User: The target is a bacterial glucose 1-dehydrogenase: MRLQDKAAIITGAGGGLGRAAALKFAQEGAKLVLVDLNEEALQETIKYIQKANDSTEVYTVKADVTKEEDVKQYVQTAKERFGRIDAFFNNAGIEGQVAPLADYEPGQFDKVIAVNLKGVFLGLKYVLQVMKEQKYGHIVNTASSGGIIAAATFGGYVAAKHGVVGLTRNAAVEYAAEGINVNAICPGPINTDMIKHASVKWYPDNPQQYYDQITAGIPAGRLGEPEEVASLVSFLASDESSYINGTAIAIDGAMTIQ

The starting binder is a nanobody: QVQLQESGGGLVQPGGSLRLSCAASGGTLGADQLSWVRQAPGEGREWVSSIRTGNGRKFYADSVKGRFTIARDNVKNTLYLLMDSLKSDDTAVYYCAKWVSSPGYLIPDHWGQGTQVTVSS

The two are predicted to dock like this:
Amino acid sequence: MRLQDKAAIITGAGGGLGRAAALKFAQEGAKLVLVDLNEEALQETIKYIQKANDSTEVYTVKADVTKEEDVKQYVQTAKERFGRIDAFFNNAGIEGQVAPLADYEPGQFDKVIAVNLKGVFLGLKYVLQVMKEQKYGHIVNTASSGGIIAAATFGGYVAAKHGVVGLTRNAAVEYAAEGINVNAICPGPINTDMIKHASVKWYPDNPQQYYDQITAGIPAGRLGEPEEVASLVSFLASDESSYINGTAIAIDGAMTIQ
Amino acid sequence: QVQLQESGGGLVQPGGSLRLSCAASGGTLGADQLSWVRQAPGEGREWVSSIRTGNGRKFYADSVKGRFTIARDNVKNTLYLLMDSLKSDDTAVYYCAKWVSSPGYLIPDHWGQGTQVTVSS
């Protein structure tokens, strides 16, 4: 078990990649603090974990990652319950407004920056304070393919996710000598509920056509699965990846290099 | 702002052929994916074919595979759909569309006005 007895925090754990990572970390022997703004969604994640292994030690924190006091709370919960933080999946995020830059509303830009960039920074700040004292830790930040290449009409998201890659590199350089690894993942299109909703929206009589259309742009010919991303996150959160530091790893079916 | 205009539709006998064109004005056909989508009366949209602009790869719905060919002319800023062996089931309004890739899914950027294809004996 890669994460046996490791204390981990996962933000955005109410769905998507965060839920998949929470389940994977539980299967790998971790004890968990699960963080999301949506308490009901967190309870669903707990149900999946309990079905797989009902002995996993799990606590939840309802938190807005843009609020410093909420970030302090989820860090403090891990310290109080586990005495340490060994792994941190810094994953909460939103897509933001979809508009060309010349039409992008400044308030919408502020919102996506606050969640996707400031929220990641706040998590880094307070988790690193704990890990620095321990001389140990693994942090995985969720960037995106939009953290390494352009995505037309997603300028706020792209700016934030490029910023996450910047923070990842900087933190890795600052804390490598302290026994701390900081890496980013850059997912491409992953088979999530968002894609399912879009498929019904655009092709209500045959939603499979949306999947066929979207995968036409992916060299691998398919979407990634949340479990595939969770496996990468688990590896980066474990001691098996100790010489990997400050990297932004694409997991995108070769989409960004074509 | 870019405008997309389809042409080349019309009435044709089963087994016949048509060539649809989609011309861009006020901008380019620059996108992550260019597509033909059709809609018959009282039905939802149906994806027909796409071309990936980065590598030129072409994809077809099963219902049209082997009968339709998508093509792009970057110089003329035009997308084409060559339709052979037409069937009554191909009767629809045909739209061209530009799609941009979200980090995670595909979003339509612009749609054309549509051109009617009617296949009847």
């Amino acid at each position: 078990m890669r994460l046996q007895d490791k204390a981990a925090i996962i933000t955005g754990a109410g769905g998507g990649l965060g839920r998949a990572a929470a389940l994977k970390f539980a299967q790998e022997g971790a004890k968990l603090v699960l963080v999301d703004l949506n308490e009901e969604a967190l309870q669903e994640t707990i149900k999946y974990i309990q079905k797989a292994n009902d002995s996993t030690e799990v606590y939840t924190v309802k938190a807005d990652v843009t609020k410093e006091e909420d970030v302090k709370q989820y860090v403090q919960t891990a310290k109080e319950r586990f005495g340490r933080i060994d792994a941190f999946f810094n994953n909460a995020g939103i897509e933001g407004q979809v508009a060309p830059l010349a039409d992008y509303e400044p308030g919408q830009f502020d919102k996506v920056i606050a969640v996707n960039l400031k929220g990641v920074f706040l998590g880094l700040k307070y988790v690193l304070q704990v890990m620095k004292e321990q001389k140990y830790g693994h942090i995985v930040n969720t960037a995106s393919s939009g953290g390494i290449i352009a995505a037309a009409t997603f300028g706020g998201y792209v700016a934030a996710k490029h910023g996450v890659v910047g923070l990842t590199r900087n933190a890795a350089v600052e804390y490598a000598a302290e026994g701390i690894n900081v890496n980013a993942i850059c997912p491409g299109p992953i088979n999530t509920d968002m894609i399912k909703h879009a498929s019904v929206k655009w092709y209500p009589d045959n939603p499979q056509q949306y999947y066929d259309q979207i995968t036409a742009g992916i060299p691998a010919g398919r979407l990634g699965e949340p479990e595939e991303v969770a496996s990468l996150v688990s590896f980066l959160a474990s001691d098996e990846s100790s010489y990997i530091n400050g990297t932004a790893i694409a997991i995108d079916g070769a989409m960004t290099i074509q | 702002q870019v405008q997309l205009q389809e042409s080349g539709g019309g009435l044709v006998q089963p087994g016949g052929s048509l060539r649809l064109s989609c011309a861009a004005s006020g901008g380019t056909l620059g996108a992550d994916q260019l597509s033909w989508v059709r809609q018959a009366p009282g039905e939802g949209r149906e994806w027909v074919s796409s071309i990936r602009t980065g590598n030129g790869r072409k994809f077809y719905a099963d219902s049209v595979k082997g009968r339709f060919t998508i093509a792009r002319d970057n110089v003329k800023n035009t997308l084409y759909l060559l339709m052979d062996s037409l069937k009554s089931d191909d009767t629809a309004v045909y739209y061209c569309a530009k799609w941009v890739s979200s980090p995670g899914y595909l979003i339509p950027d612009h749609w054309g006005q549509g051109t009617q294809v009617t296949v009847s004996s």

Where do they meet?

Reply: The binder's CDR3 loop lies against target loop residues E95 and F154 and helical residues including Y157, M194, W202 and Y210. Its CDR1 and CDR2 meet the target around Q213, A216, G217 and Q258, while framework residues R45 and W47 rest on target Y203. Numbering runs sequentially along each chain and follows no antibody scheme. All structures and binding outcomes here are predictions, with no measured affinities behind them.

User: What do W99Y, V100N and G104I do together?

Reply: All are in CDR3. In the parent, meaning the best design so far, W99 rests against target Q213, V100 grazes A152 and T153, and G104 skims P189, I195 and I214. The combination is predicted to weaken binding, so the parent stays. Y99 keeps Q213 and hydrogen-bonds to Y203, N100 sits closer to A152 and T153, and I104 meets M194. Elsewhere, binder S102 and R45 lose hydrogen bonds to target E95 and K201, respectively. Those losses may outweigh the gains, but no single edit can be blamed.

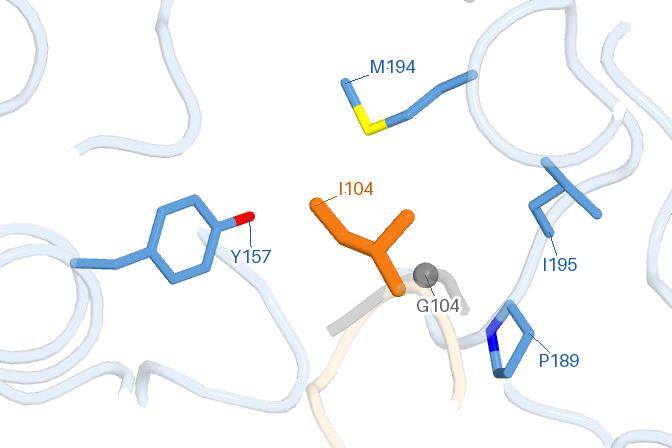
G104I with target Y157, P189, M194 and I195, showing the old residue in gray, the new in orange and the target in blue. The close-ups each come from a single predicted structure, whose polar contacts are dashed; the text counts only contacts that most of the models share.

User: What about L106N?

Reply: L106, in CDR3, nestles against target Y210, Q213 and I214, and its backbone hydrogen-bonds to Y210. Asparagine is predicted to weaken binding greatly and is dropped. The mutant cannot be placed reliably on the target, so its contacts are unknown. A polar amide probably suits this largely hydrophobic patch poorly.

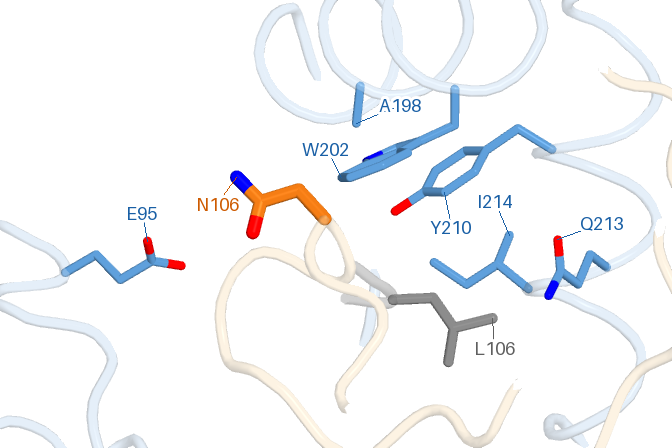
L106N overlaid on the parent's pose, near target Y210, Q213 and I214.

User: How does S101W fare?

Reply: S101, also in CDR3, only brushes target A151 and F154. This edit is predicted to strengthen binding, and the mutant becomes the parent. W101 reaches target P189, I214, I218 and M255. Binder R52 also gains a hydrogen bond to Q258, though L106 loses its packing against Y210. The large indole likely fills a hydrophobic space that serine leaves empty.

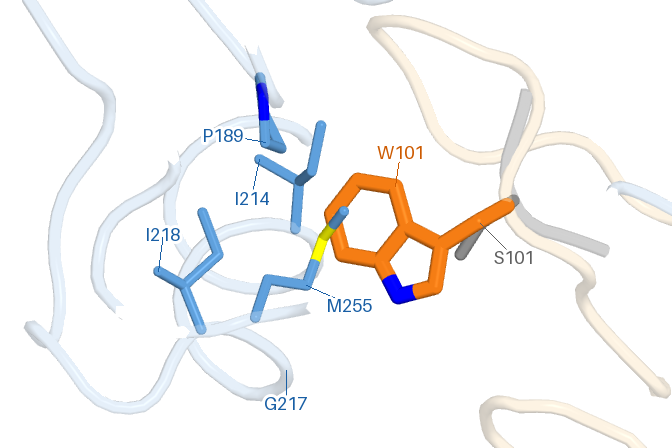
S101W with target P189, I214, I218 and M255.

User: And W99L?

Reply: In this parent, W99 lies against target W202 and Q213. Leucine there is predicted to weaken binding sharply, so tryptophan stays. No dependable bound arrangement emerges for the mutant. A smaller, branched side chain may be unable to replace the broad, flat ring.

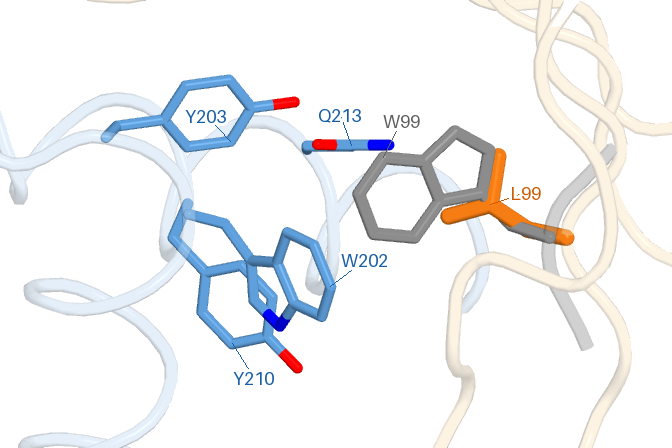
W99L overlaid on the parent's pose, near target W202, Y203 and Q213.

User: What happens with R52K?

Reply: R52, in CDR2, touches target G217 and Q258 and hydrogen-bonds to the latter. Predicted binding is essentially unchanged, and the parent keeps arginine. K52 touches both residues without the hydrogen bond, suggesting that a long, positive side chain matters more than that particular bond.

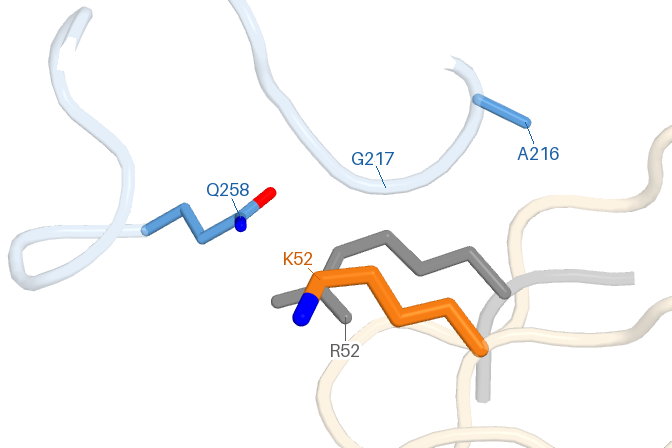
R52K with target A216, G217 and Q258.

User: What does W99Y do by itself?

Reply: It replaces the indole lying against target W202 and Q213 with a phenol. That is predicted to weaken binding greatly, and the edit is set aside. Y99 holds Q213 but loses W202. Binder Q33 also gives up its hydrogen bonds to Q213, although binder S35 gains one. Taken with the leucine result, this suggests that the position needs tryptophan's size and shape, beyond simply being aromatic or hydrophobic.

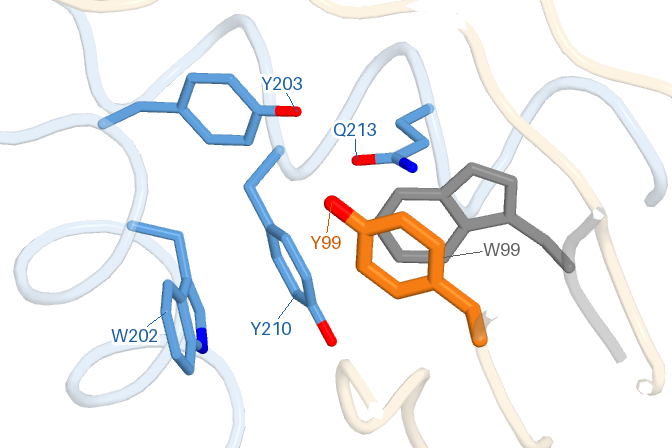
W99Y with target W202, Y203, Y210 and Q213.

User: How about F59Y, S102T and P108R together?

Reply: F59 in CDR2 contacts target A216. In CDR3, S102 hydrogen-bonds to E95 and touches F154, while P108 rests on W202. The trio is predicted to weaken binding substantially and is not kept. Y59 adds contact with G217 and R108 still meets W202, but T102 keeps only F154. Binder Q33, G44 and R45 also lose hydrogen bonds. Branching at 102 or losing the rigid proline might shift the loop, though the edits cannot be separated.

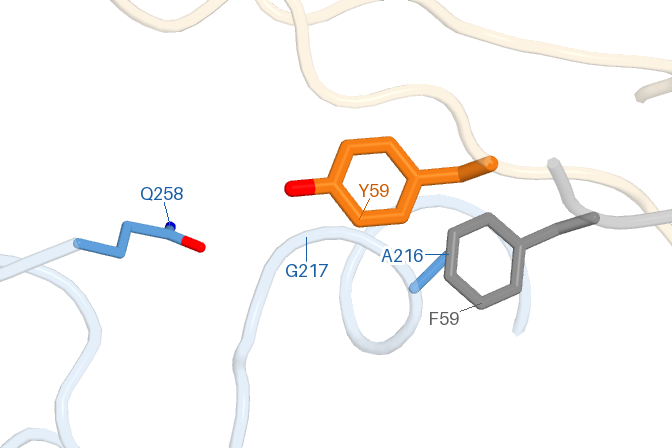
F59Y with target A216, G217 and Q258.

User: And S102M?

Reply: S102 offers its hydroxyl to target E95 while sitting beside F154. Methionine is predicted to weaken binding, so serine remains. M102 touches both residues but makes no hydrogen bond. A longer, nonpolar side chain is probably a poorer neighbor for the carboxylate.

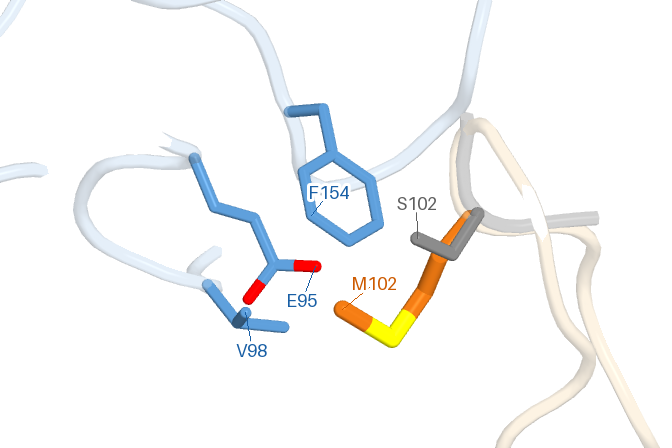
S102M with target E95, V98 and F154.

User: What comes of Q33F?

Reply: Q33, in CDR1, hydrogen-bonds to both the backbone and side chain of target Q213. The swap is predicted to weaken binding and is not carried forward. F33 lies against A216 and G217 instead, and binder S35 picks up a bond to Q213. These gains apparently fall short of replacing glutamine's bonds.

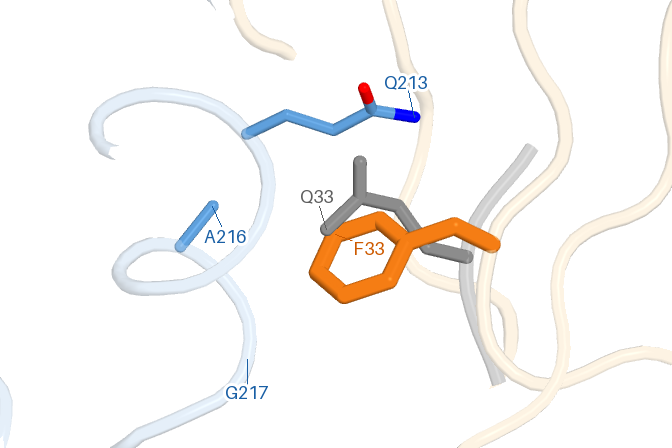
Q33F with target Q213, A216 and G217.

User: What about G104N?

Reply: G104 makes only glancing contact with target G188, P189, I190, I195 and I214. Asparagine is predicted to strengthen binding, making this mutant the parent, with W101 retained. N104 now also approaches target E95, Y157 and M194, but all its contacts remain faint, so they do not clearly explain the gain.

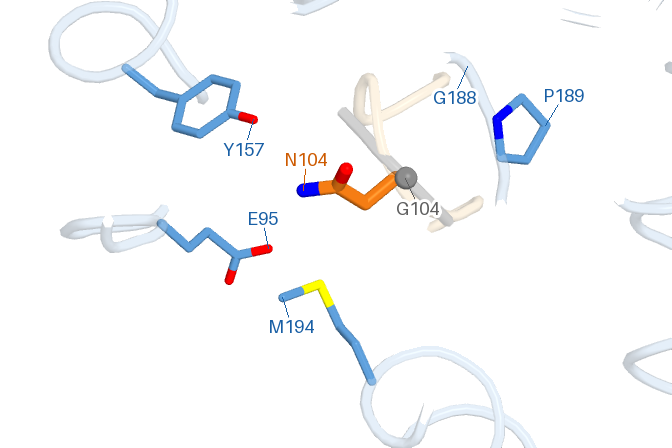
G104N with target E95, Y157, P189 and M194.

User: How do F59H, W99Y and Y105L fare together?

Reply: F59 touches target A216, and W99 meets W202 and Q213. Y105, in CDR3, lies against E95 and M194 and hydrogen-bonds to E95. These edits are predicted to weaken binding severely, leaving the parent in place. H59 gains a hydrogen bond to the A216 backbone and Y99 one to Q213, but Y99 loses W202. L105 contacts M194 and I195 and lets go of E95. Given its effect alone, W99Y could account for much of the drop, so the cost of the other edits is unclear.

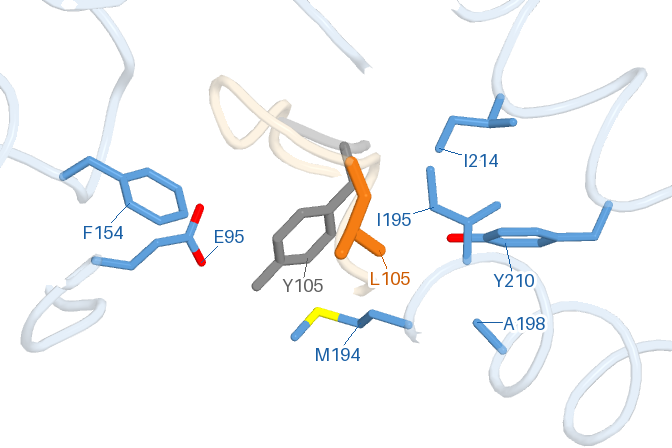
Y105L with target E95, M194 and I195.

User: And N55Q?

Reply: In this parent, N55 of CDR2 just grazes target Q258. The edit is predicted to leave binding about the same and is not adopted. The longer Q55 settles against Q258, but that contact with the target's last residue seems to add little.

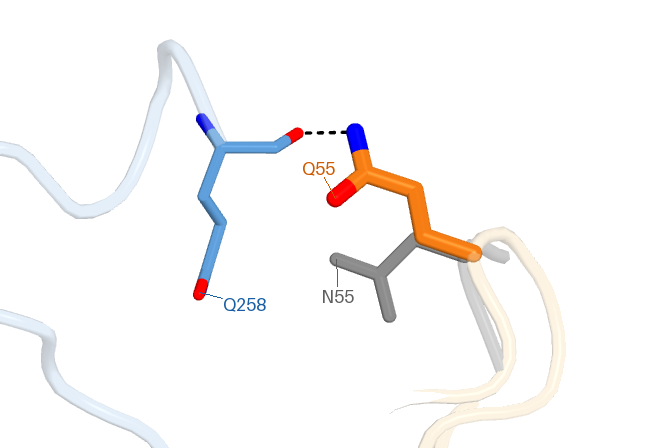
N55Q beside target Q258, with the parent overlaid on the mutant's pose.

User: What happens with W101Y, P103F and P108I?

Reply: Within CDR3, W101 contacts target P189, I214, I218 and M255, P103 fits against A151, F154 and Y157, and P108 touches W202. The set is predicted to weaken binding greatly and is discarded. Y101 hydrogen-bonds to the backbones of I214 and G217 but keeps only I214 of its hydrophobic partners. F103 retains just Y157, and I108 still meets W202. Lost nonpolar packing is a plausible cause, though each edit's share is unknown.

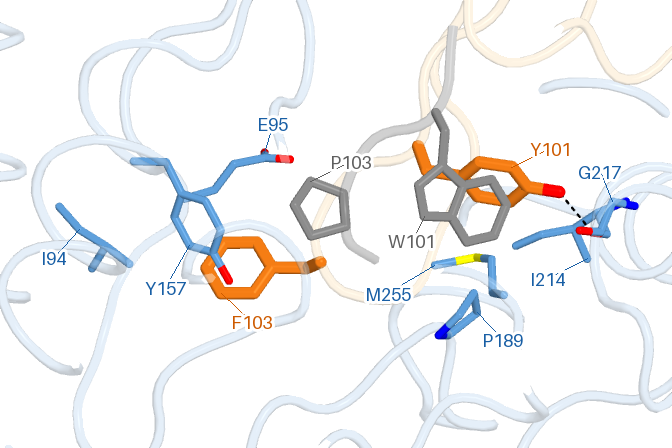
P103F and W101Y with target Y157, P189, I214, G217 and M255.

User: What does P103F do alone?

Reply: It removes the proline set against target A151, F154 and Y157. This is predicted to weaken binding, though less than the triple edit, and proline stays. F103 again holds only Y157. The compact proline ring probably fits this surface better and may also steady the loop.

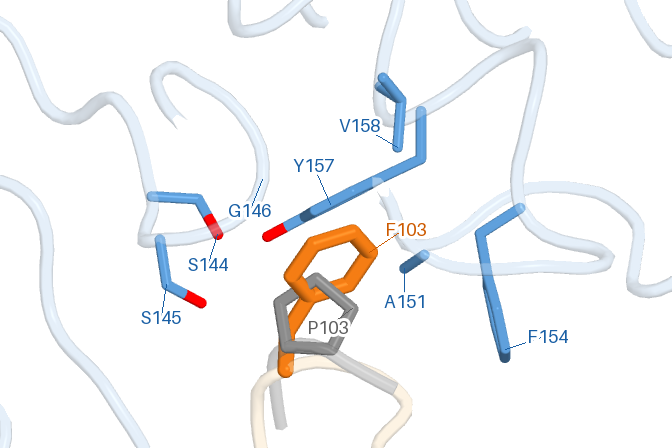
P103F with target A151, F154 and Y157.

User: How about Q33W, R57K and V100Y together?

Reply: Q33 hydrogen-bonds to target Q213, R57 in CDR2 has no lasting target contact, and V100 lightly touches A152 and T153. Together the edits are predicted to strengthen binding, and all pass into the parent. W33 lies against Q213 and G217, Y100 covers A152 and T153, and K57 still has no steady partner. The framework contacts shift too: binder R45 gains a backbone hydrogen bond to N206, while G44 loses its bond to D205. Added aromatic surface may outweigh the lost bonds, but no edit is isolated, and Q33F shows that a ring at 33 is not automatically favored.

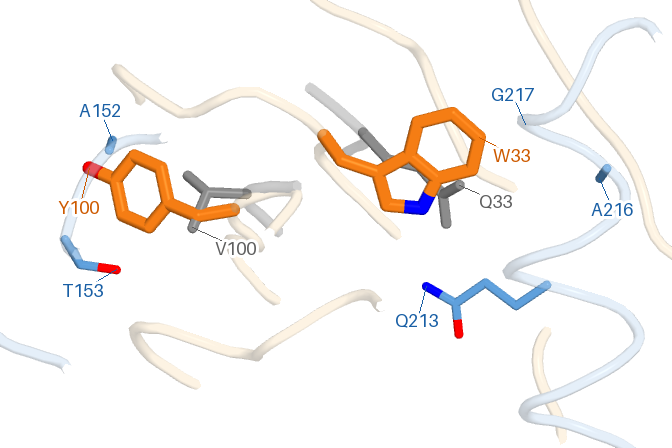
Q33W and V100Y with target A152, T153, Q213 and G217.

User: And R52Q?

Reply: R52 now hydrogen-bonds to the backbone of target G217 and leans on Q258. Glutamine is predicted to weaken binding, so arginine stays. Q52 has no persistent target contact, and binder W101 and I107 lose touch with G217 and V98, respectively. Since lysine is tolerated in an earlier parent, reach, positive charge or both probably matter.

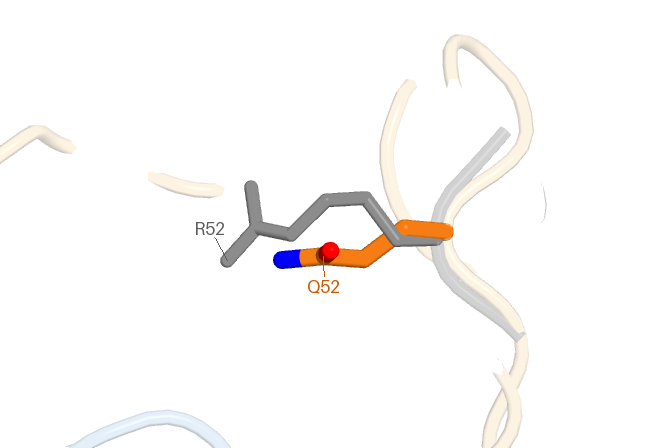
R52Q with the parent overlaid on the mutant's pose and no target residue near enough to draw.

User: Which design is best overall?

Reply: It carries Q33W, R57K, V100Y, S101W and G104N: QVQLQESGGGLVQPGGSLRLSCAASGGTLGADWLSWVRQAPGEGREWVSSIRTGNGKKFYADSVKGRFTIARDNVKNTLYLLMDSLKSDDTAVYYCAKWYWSPNYLIPDHWGQGTQVTVSS

Together these edits are predicted to strengthen binding greatly over the start, with moderate confidence in the modelled interface.

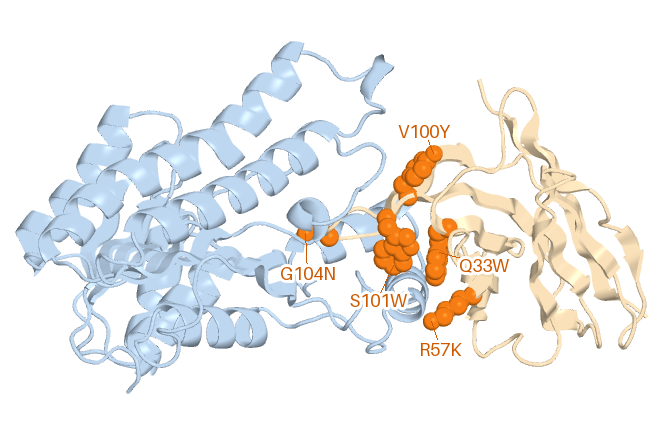
The final complex, with the target pale blue, the binder pale orange and side chains that differ from the start as orange spheres.

User: What does this target want from a binder?

Reply: The predictions favor a CDR3 that fits the target's nonpolar surfaces closely. That means tryptophan at 101 against target I214 and M255, tryptophan at 99 near Q213, W202 and Y203, leucine at 106 against Y210 and I214, and proline at 103 against F154 and Y157. Near target E95 they favor small polar residues, serine at 102 and asparagine at 104, although in the best design the hydrogen bond to E95 comes from binder Y105. Position 52 suits a long, positive side chain. W33 and Y100 are favored as part of a set with K57, while lengthening 55 to glutamine makes little difference.

The predictions argue against shrinking W99, putting a polar amide at 106, placing bulky nonpolar groups at 102 or 103, or using phenylalanine at 33 or glutamine at 52. A new hydrogen bond is no guarantee of stronger predicted binding, especially when close packing is lost along the way.